# Refining a minibinder against a SnoaL-like protein

The starting design is a helical minibinder of 66 residues that lies across the strands of a SnoaL-like domain-containing protein from Bacteroidota. All structures and binding changes here are computed predictions, not measurements.

Target: MKIFKKSLAFAFLLMLTTLVSTAQDVTLEFQNATTALEVVQKYTKALQAGDVATMNAQLAPDAMIYGLGGGMDSLTVAQHKEYFTSSTTNYKHSISQELYLPVKVTNNWNEGEWVLSWGTNTLTNKATGKTIVVPFHTAGRVVNGKIAYLRYWYDMLNILEAQGFTITPPTN

Starting design: SKKEEEKKAKAALKIVKKNRKKIKKNKGYKGFTEKDAEELVLALAQIANFYGIDFLDLLFAFESSQ

Here is the predicted structure of the unmutated complex.
Amino acid sequence: MKIFKKSLAFAFLLMLTTLVSTAQDVTLEFQNATTALEVVQKYTKALQAGDVATMNAQLAPDAMIYGLGGGMDSLTVAQHKEYFTSSTTNYKHSISQELYLPVKVTNNWNEGEWVLSWGTNTLTNKATGKTIVVPFHTAGRVVNGKIAYLRYWYDMLNILEAQGFTITPPTN
Amino acid sequence: SKKEEEKKAKAALKIVKKNRKKIKKNKGYKGFTEKDAEELVLALAQIANFYGIDFLDLLFAFESSQ
């Protein structure tokens, strides 16, 4: 029965589209929005103060941090401490145009309470005074008042070129 | 209705394209406001819901393409 099978497949497809349409919720107002925002703002303020201990204190003990080495790497909390100890030793971080948006996501596997951030980090090399202007975006999932997952986006090639590196395709 | 939801998704796509163009033109987030961020996120959510895509996956793809 071709008509019966097409009707059943159509009904199943309609149910799938309806479930997906109603299964995901993205809201900007939720109970923990202020607390989540404060955690991420404290982390970012601490970076600008060179206060790595306070930055790390905002991370859950088992947090993973992604994107600092060009997107494919991940850091543990201990590796994050090492990374930013080196970074804040060598560079002054000044963040401008920073913007934070708490977002709650439900009914999918990325569900949770997130803080999205955007901004411009002007890195000043402490030895030379030379600056590098780095637009960035972050997404942090906040669980029990700590950042449990953090991902950075920024252009590593731009940073290298601003420091005078040239990128040459491999020969042979 | 489905036709109304499609109309909303097309309007949302225009918002996303506008923000992408602004970010690329400014080579960053200069002039990017809280209202812009709210519009962008809600537009991405609308698109994700219409096409049955995970919102965070869509957001991450958008940010990776900047």

A binder loop sets Tyr29 against target Trp118, Pro135 and Phe136, and Phe32 against target Leu99 and Trp118. The second helix covers the target's hydrophobic Val26, Leu28, Leu101 and Trp118. The third runs from target Val105 and Trp114 to His137 and Trp153.

Each variant edits binder residues in the working design, the best sequence so far.

## 1. Phe32Arg and Gly52Ile

Loop residue Phe32 rests on target Leu99 and Trp118, while Gly52 has no stable contact. The sequence containing both edits is predicted to bind far more loosely. No reliable pose emerges, plausibly because a charge now faces a hydrophobic patch, though losing a flexible loop glycine could also matter.

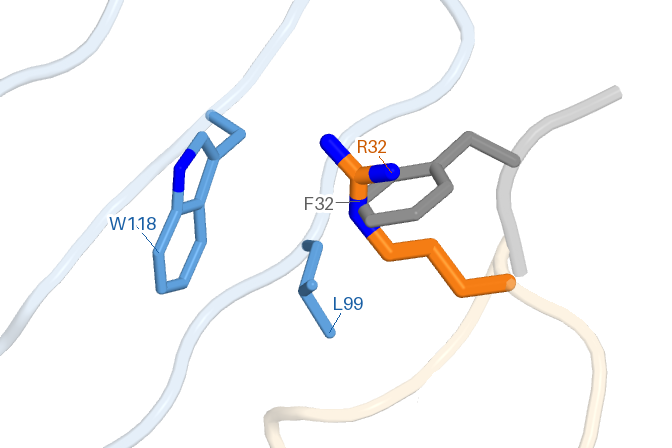
Phe32Arg near target Leu99 and Trp118, with the old side chain gray, the new one orange and target residues blue. Each close-up shows one of several predicted models, with close polar atoms joined by dashes; the discussion ignores those that don't recur across predictions.

## 2. Val41Leu and Phe60Ser

Val41, in the second helix, touches target Leu101, and Phe60, in the third, touches target Trp153. After these edits, the binder is expected to bind much more loosely. Its placement becomes uncertain. Leucine may crowd the interface, or serine may sacrifice useful aromatic packing.

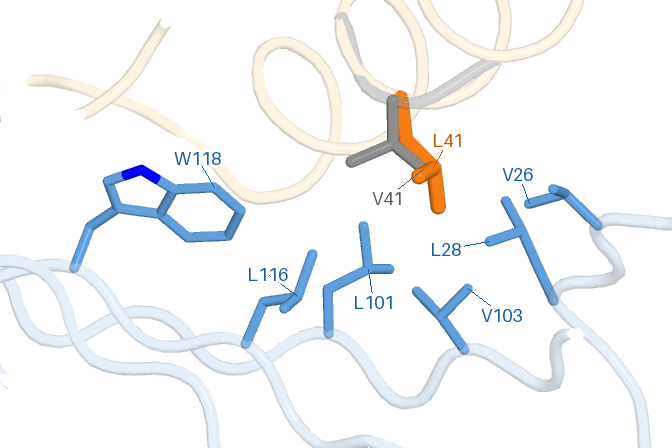
Val41Leu overlaid on the earlier pose, near target Leu101, Leu116 and Trp118.

## 3. Leu59Asp and Ser64Ala

In the third helix, Leu59 lies against target Leu116, and Ser64 hydrogen-bonds to target Trp153. Relative to the working design, these edits strengthen the predicted association, and both are carried forward.

Asp59 touches and hydrogen-bonds to target His137, while Ala64 rests on target Trp153. Binder Tyr29, Val41 and Phe55 gain contacts with target Gly119, Trp118 and Leu116, respectively, although packing on target Gln97 and Asn108 fades. Giving the histidine a polar partner may seat the helix better, but neither edit is tested alone.

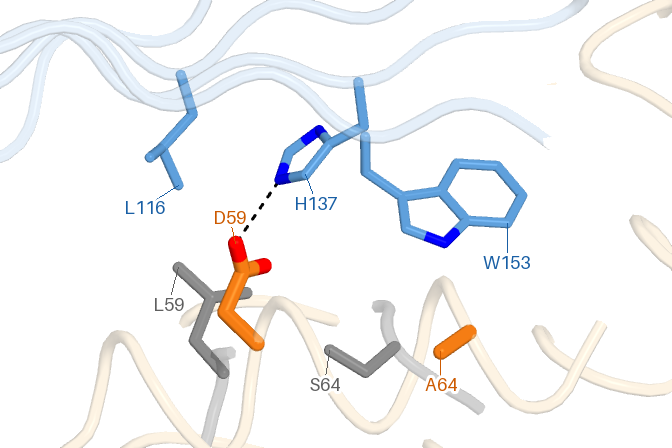
Leu59Asp and Ser64Ala with target Leu116, His137 and Trp153.

## 4. Lys30Pro and Asp54Ser

Both positions lie in loops: Lys30 grazes target Gln97, and Asp54 hydrogen-bonds to target Asn110. The prediction for this pair is a regression from the working design.

Yet Pro30 meets target Gln97, Ser54 hydrogen-bonds to target Asn108 and Asn110, and binder Asp57 gains hydrogen bonds too. These contacts do not explain the loss, which might reflect proline's constraint on the backbone.

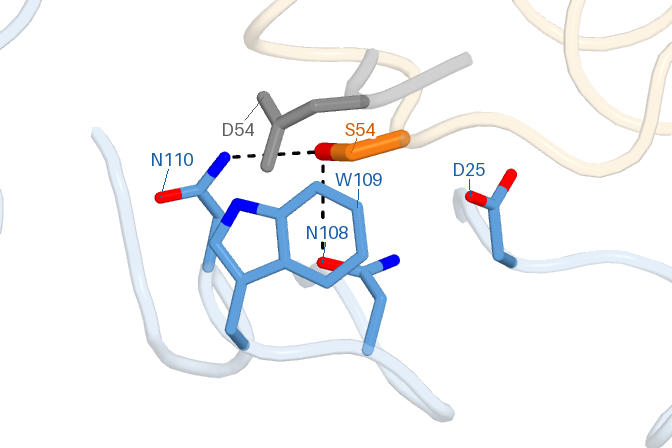
Asp54Ser with target Asn108, Trp109 and Asn110.

## 5. Tyr29Gln and Ala37Glu

Tyr29 nestles against target Trp118, Gly119, Pro135 and Phe136, and Ala37, in the second helix, touches the same tryptophan. With these edits in place, the modelled binder falls far short of the working design. It has no dependable pose. Losing the ring and forcing a charge against the tryptophan are both plausible causes.

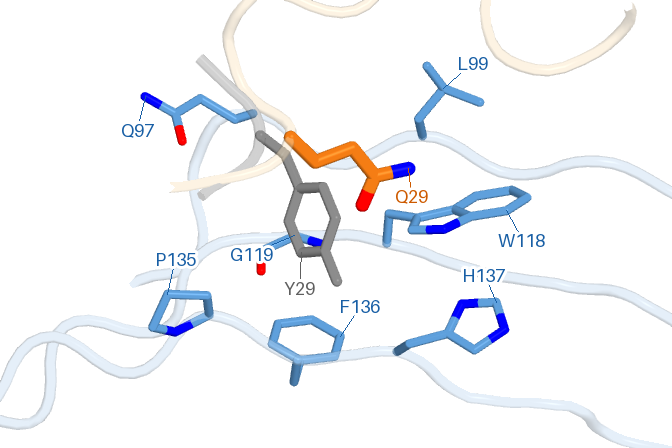
Tyr29Gln overlaid on the earlier pose, near target Trp118, Gly119, Pro135 and Phe136.

## 6. Tyr29His and Glu34Asp

Tyr29 occupies the patch beside target Trp118, while Glu34, in the second helix, only brushes target Leu99. The model says these edits greatly weaken the interface. It cannot place the binder with confidence. Histidine's smaller, more polar ring may be a poor substitute for tyrosine, though aspartate could also unsettle the helix.

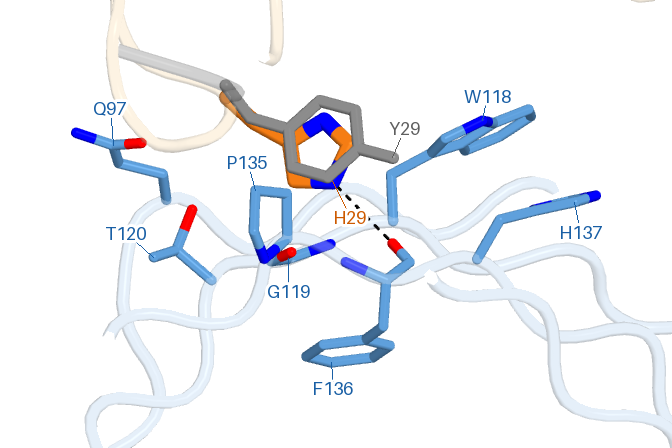
Tyr29His with target Trp118, Gly119, Pro135 and Phe136.

## 7. Ala37Gln and Asp54Glu

Ala37 sits against target Trp118, and Asp54 hydrogen-bonds to target Asn110. The sequence containing these longer side chains is predicted to bind far more loosely. No convincing pose remains. Glutamine is neutral, so if position 37 is responsible, size may matter more than charge.

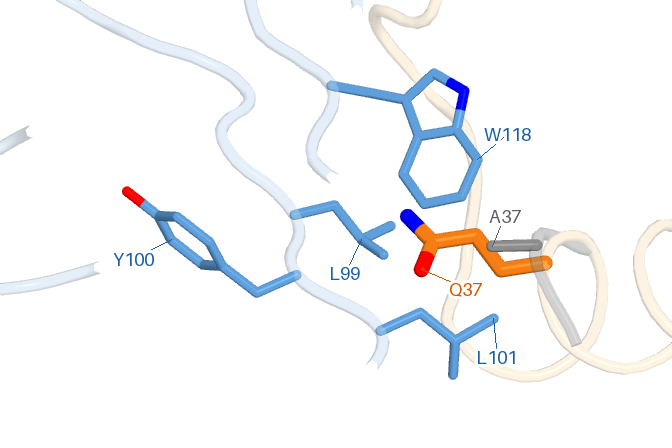
Ala37Gln overlaid on the earlier pose, near target Leu99, Leu101 and Trp118.

## 8. Phe32Tyr and Phe60Gln

Phe32 contacts target Leu99 and Trp118, while Phe60 now spans target Ala139, Arg151 and Trp153. After these edits, the binder is expected to bind more loosely.

Tyr32 keeps only target Leu99, Gln60 keeps only target Trp153, and binder Tyr29 loses target Phe136. Thinner packing at both sites probably accounts for the decline.

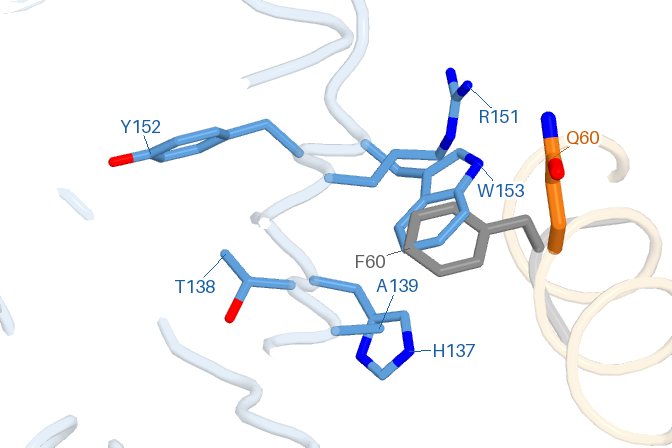
Phe60Gln with target Ala139, Arg151 and Trp153.

## 9. Lys27Phe and Ala37Pro

Loop residue Lys27 skims target Pro135, and Ala37 meets target Trp118. Relative to the working design, the pair sharply weakens the predicted association. The pose is unresolved. Proline may distort the second helix, although the new phenylalanine cannot be cleared of blame.

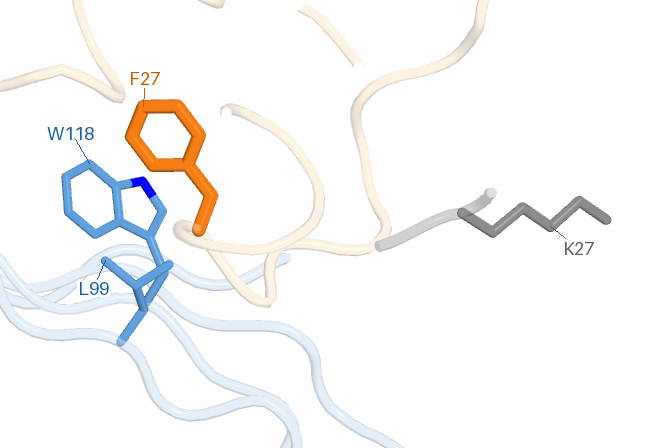
Lys27Phe overlaid on the earlier pose, with target Leu99 and Trp118.

## 10. Ala37Met and Phe60Trp

Ala37 faces target Trp118, and Phe60 covers target Ala139, Arg151 and Trp153. The computed result of enlarging both is a large regression. No trustworthy pose is found. Crowding at position 37 would fit the earlier variants, but this pair cannot separate the two edits.

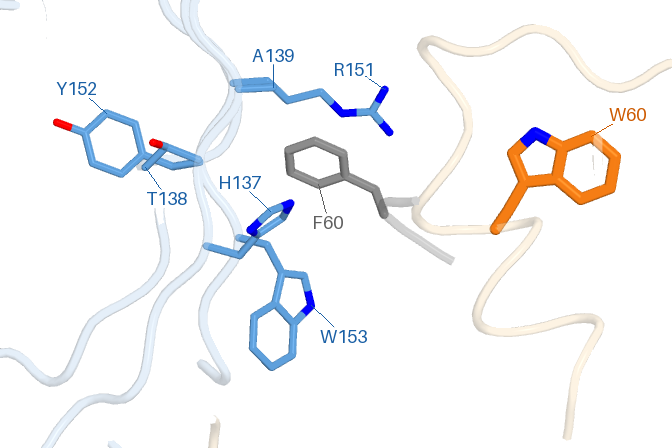
Phe60Trp overlaid on the earlier pose, near target Ala139, Arg151 and Trp153.

## 11. Glu34Gln and Ala37Thr

Glu34 lightly touches target Leu99, and Ala37 abuts target Trp118. With these edits in place, the binder is predicted to trail the working design by a wide margin. Its position is again uncertain. Even threonine's modest branch may be too much beside the tryptophan, though the lost charge at position 34 could contribute.

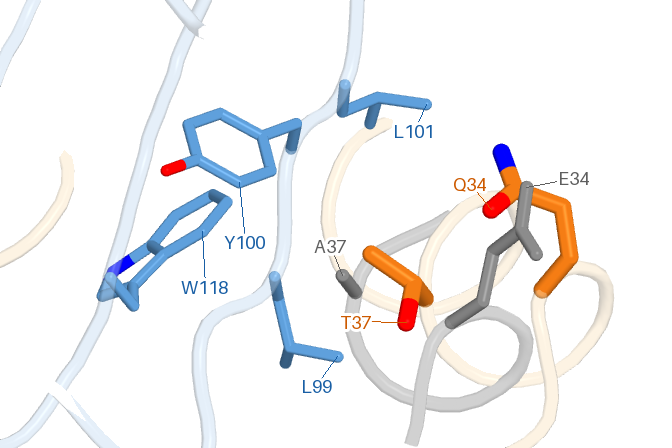
Ala37Thr and Glu34Gln with target Leu99, Leu101 and Trp118.

## 12. Lys30Met and Asp54Tyr

Lys30 just reaches target Gln97, and Asp54 hydrogen-bonds to target Asn110. The model says these edits weaken the interface severely.

Met30 leans on target Gln97, and Tyr54 trades the hydrogen bond for packing against target Asn108 and Trp109. Binder Phe60 loses target Ala139. The new packing may be a poor replacement for a polar anchor.

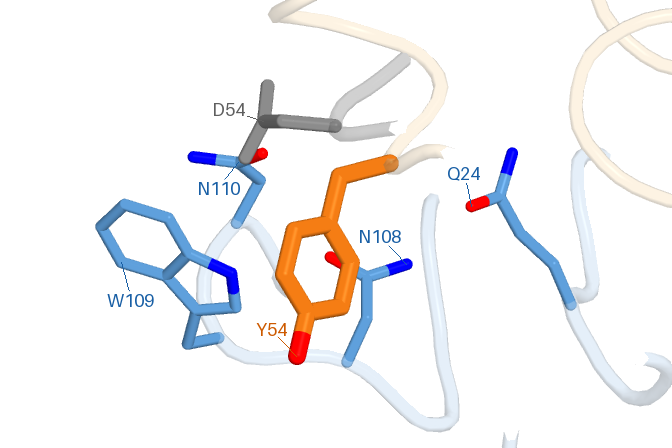
Asp54Tyr with target Asn108, Trp109 and Asn110.

## 13. Asn19Leu and Glu38Ile

Asn19, in the first helix, has no lasting target contact, while Glu38, in the second, touches target Leu28. The sequence containing both edits is predicted to bind about as tightly as before, and the working design stays unchanged.

Leu19 still makes no stable contact, and Ile38 reaches target Leu28 and Leu101. Extra hydrophobicity here seems to offer little.

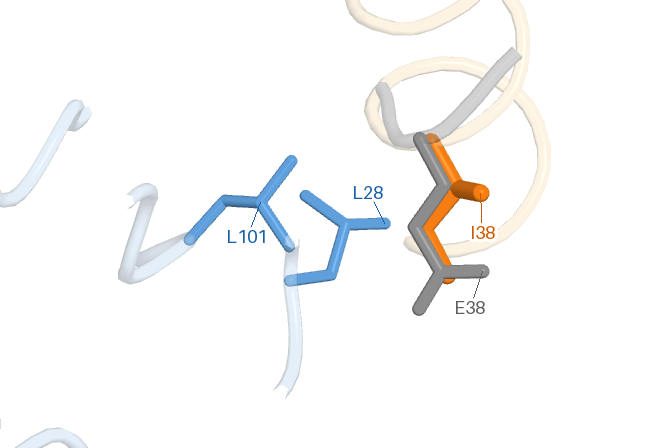
Glu38Ile with target Leu28 and Leu101.

## 14. Tyr29Ser and Asp54Ser

Tyr29 lies against target Trp118, Gly119, Pro135 and Phe136, and Asp54 bonds to target Asn110. After these edits, the binder is expected to bind far more loosely.

Ser29 has no stable contact, the pose shifts, and binder Val41 and Glu63 lose their hold on target Trp118, which binder Ile23 now touches. Ser54 makes the same contacts as in variant 4, where the loss is smaller, so the missing tyrosine ring is the likelier main cause.

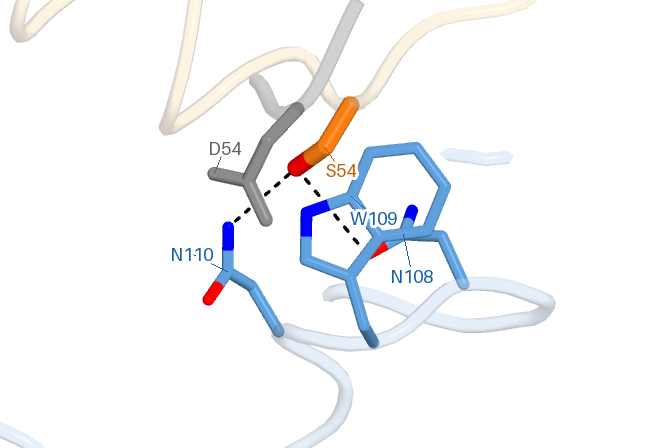
Asp54Ser with target Asn108, Trp109 and Asn110.

## 15. Asp59Glu and Glu63Arg

In the third helix, Asp59 hydrogen-bonds to target His137, while Glu63 hydrogen-bonds to target Trp118 and touches His137 and Trp153. Relative to the working design, these edits greatly weaken the modelled association.

Both hydrogen bonds disappear. Glu59 merely grazes target Leu116, although Arg63 lies against all of those rings. The site probably depends on acidic groups with the proper reach.

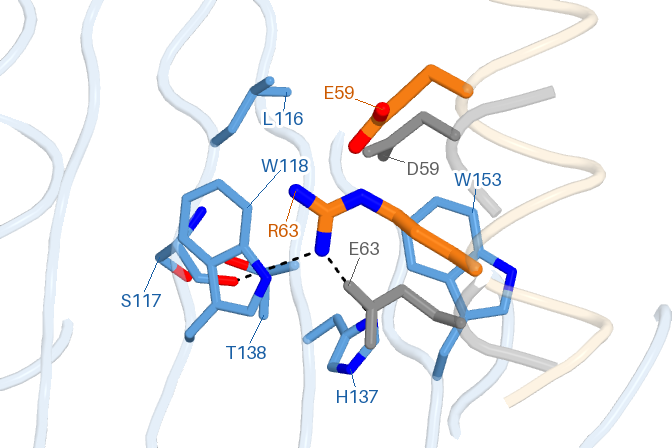
Glu63Arg and Asp59Glu with target Leu116, Trp118, His137 and Trp153.

## 16. Leu56Ile and Phe60Trp

Leu56, in the third helix, contacts target Asn110 and Trp114, and Phe60 contacts target Ala139, Arg151 and Trp153. The prediction is an improvement on the working design, and both edits are carried forward.

Ile56 keeps the same partners, while Trp60 keeps target Arg151 and Trp153 but loses Ala139. The contacts alone do not explain the gain, though a broader ring or a differently branched side chain may fit more closely. Since Trp60 is acceptable here, Ala37Met becomes the likelier culprit in variant 10.

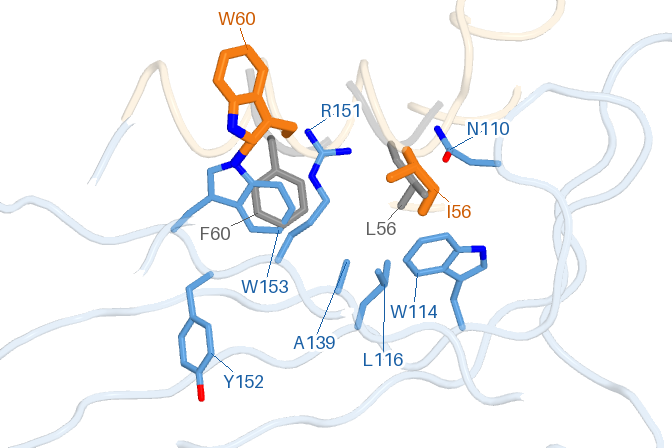
Leu56Ile and Phe60Trp with target Asn110, Trp114, Arg151 and Trp153.

## 17. Glu34Arg and Glu38Ile

Glu34 brushes target Leu99, and Glu38 now rests on target Leu28 and Leu101. With these edits in place, the modelled binder appears to underperform the working design.

Arg34 lies against target Leu99 and hydrogen-bonds to the backbone of target Tyr100, while Ile38 keeps the same partners, so the contacts leave the loss unexplained. Glu38Ile belongs to a neutral pair in variant 13, which casts suspicion on the arginine or the combined change in charge.

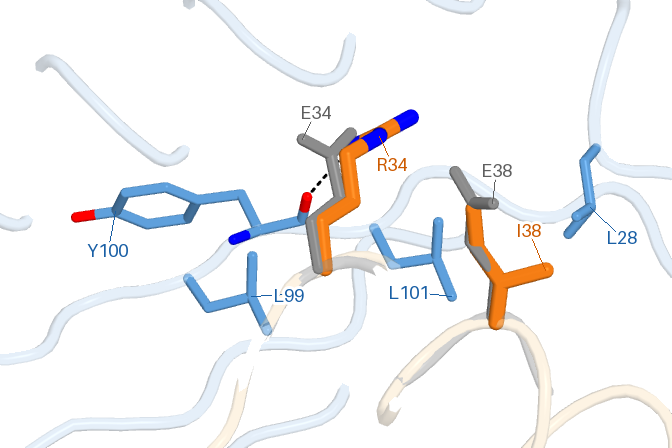
Glu38Ile and Glu34Arg with target Leu28, Leu99, Tyr100 and Leu101.

## 18. Tyr29Val and Asp59Glu

Tyr29 covers target Trp118, Gly119, Pro135 and Phe136, and Asp59 bonds to target His137. The model says these edits leave the interface much weaker. No reliable pose results. Valine probably cannot fill the ring's place, and glutamate may miss the histidine, as in variant 15.

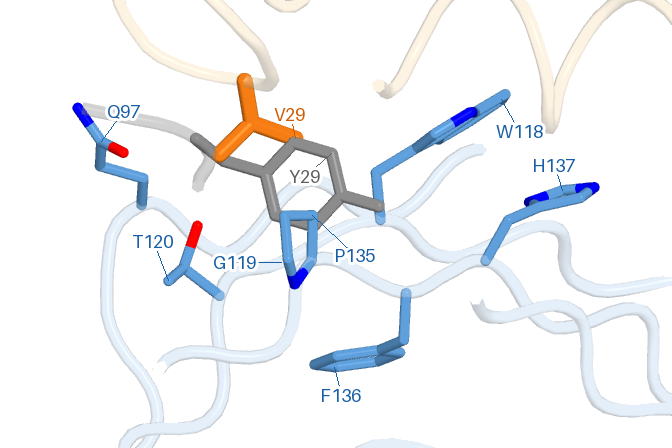
Tyr29Val with target Trp118, Gly119, Pro135 and Phe136.

## The final design and what the target wants

The best design is variant 16, which carries Leu56Ile, Leu59Asp, Phe60Trp and Ser64Ala. It is predicted to bind far better than the start, with a confidently modelled interface.

Final design: SKKEEEKKAKAALKIVKKNRKKIKKNKGYKGFTEKDAEELVLALAQIANFYGIDFIDLDWAFEASQ

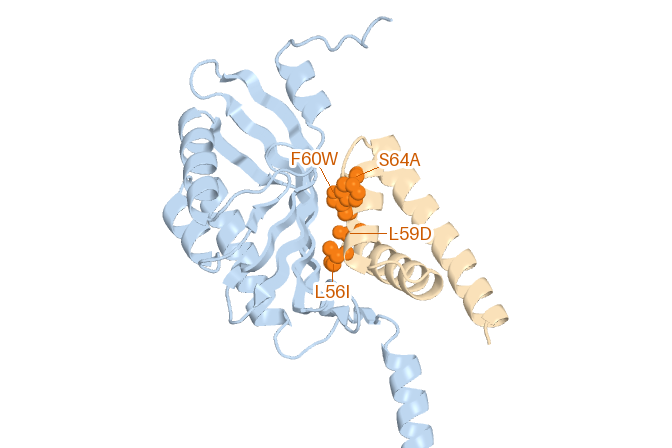
The final complex, with the target pale blue, the binder pale orange and side chains that differ from the start as orange spheres.

Because the edits come in pairs, preferences at single positions are inferences. Around target Trp118, the predictions favor the binder's aromatic Tyr29 and Phe32 together with a small Ala37. Every variant that replaces Tyr29 or Ala37 fares far worse. Binder Val41, Leu42, Ala45 and Phe55 supply hydrophobic cover for the neighboring strands.

Along the third helix, the predictions favor Ile56 paired with a large ring at position 60, and precisely placed acids: Asp59 for target His137 and Glu63 for target Trp118. Binder Asp54 holds the target loop at Asn110, and binder Asp57 forms a salt bridge with target Arg151 in the final model.

The predictions argue against bulk or proline at position 37, smaller side chains at 29, more polar replacements at 32, serine or glutamine at 60, and swapping the acids at 54, 59 or 63. Added contacts at the interface's edge, at positions 30, 34 and 38, bring no predicted gain in the pairs tried.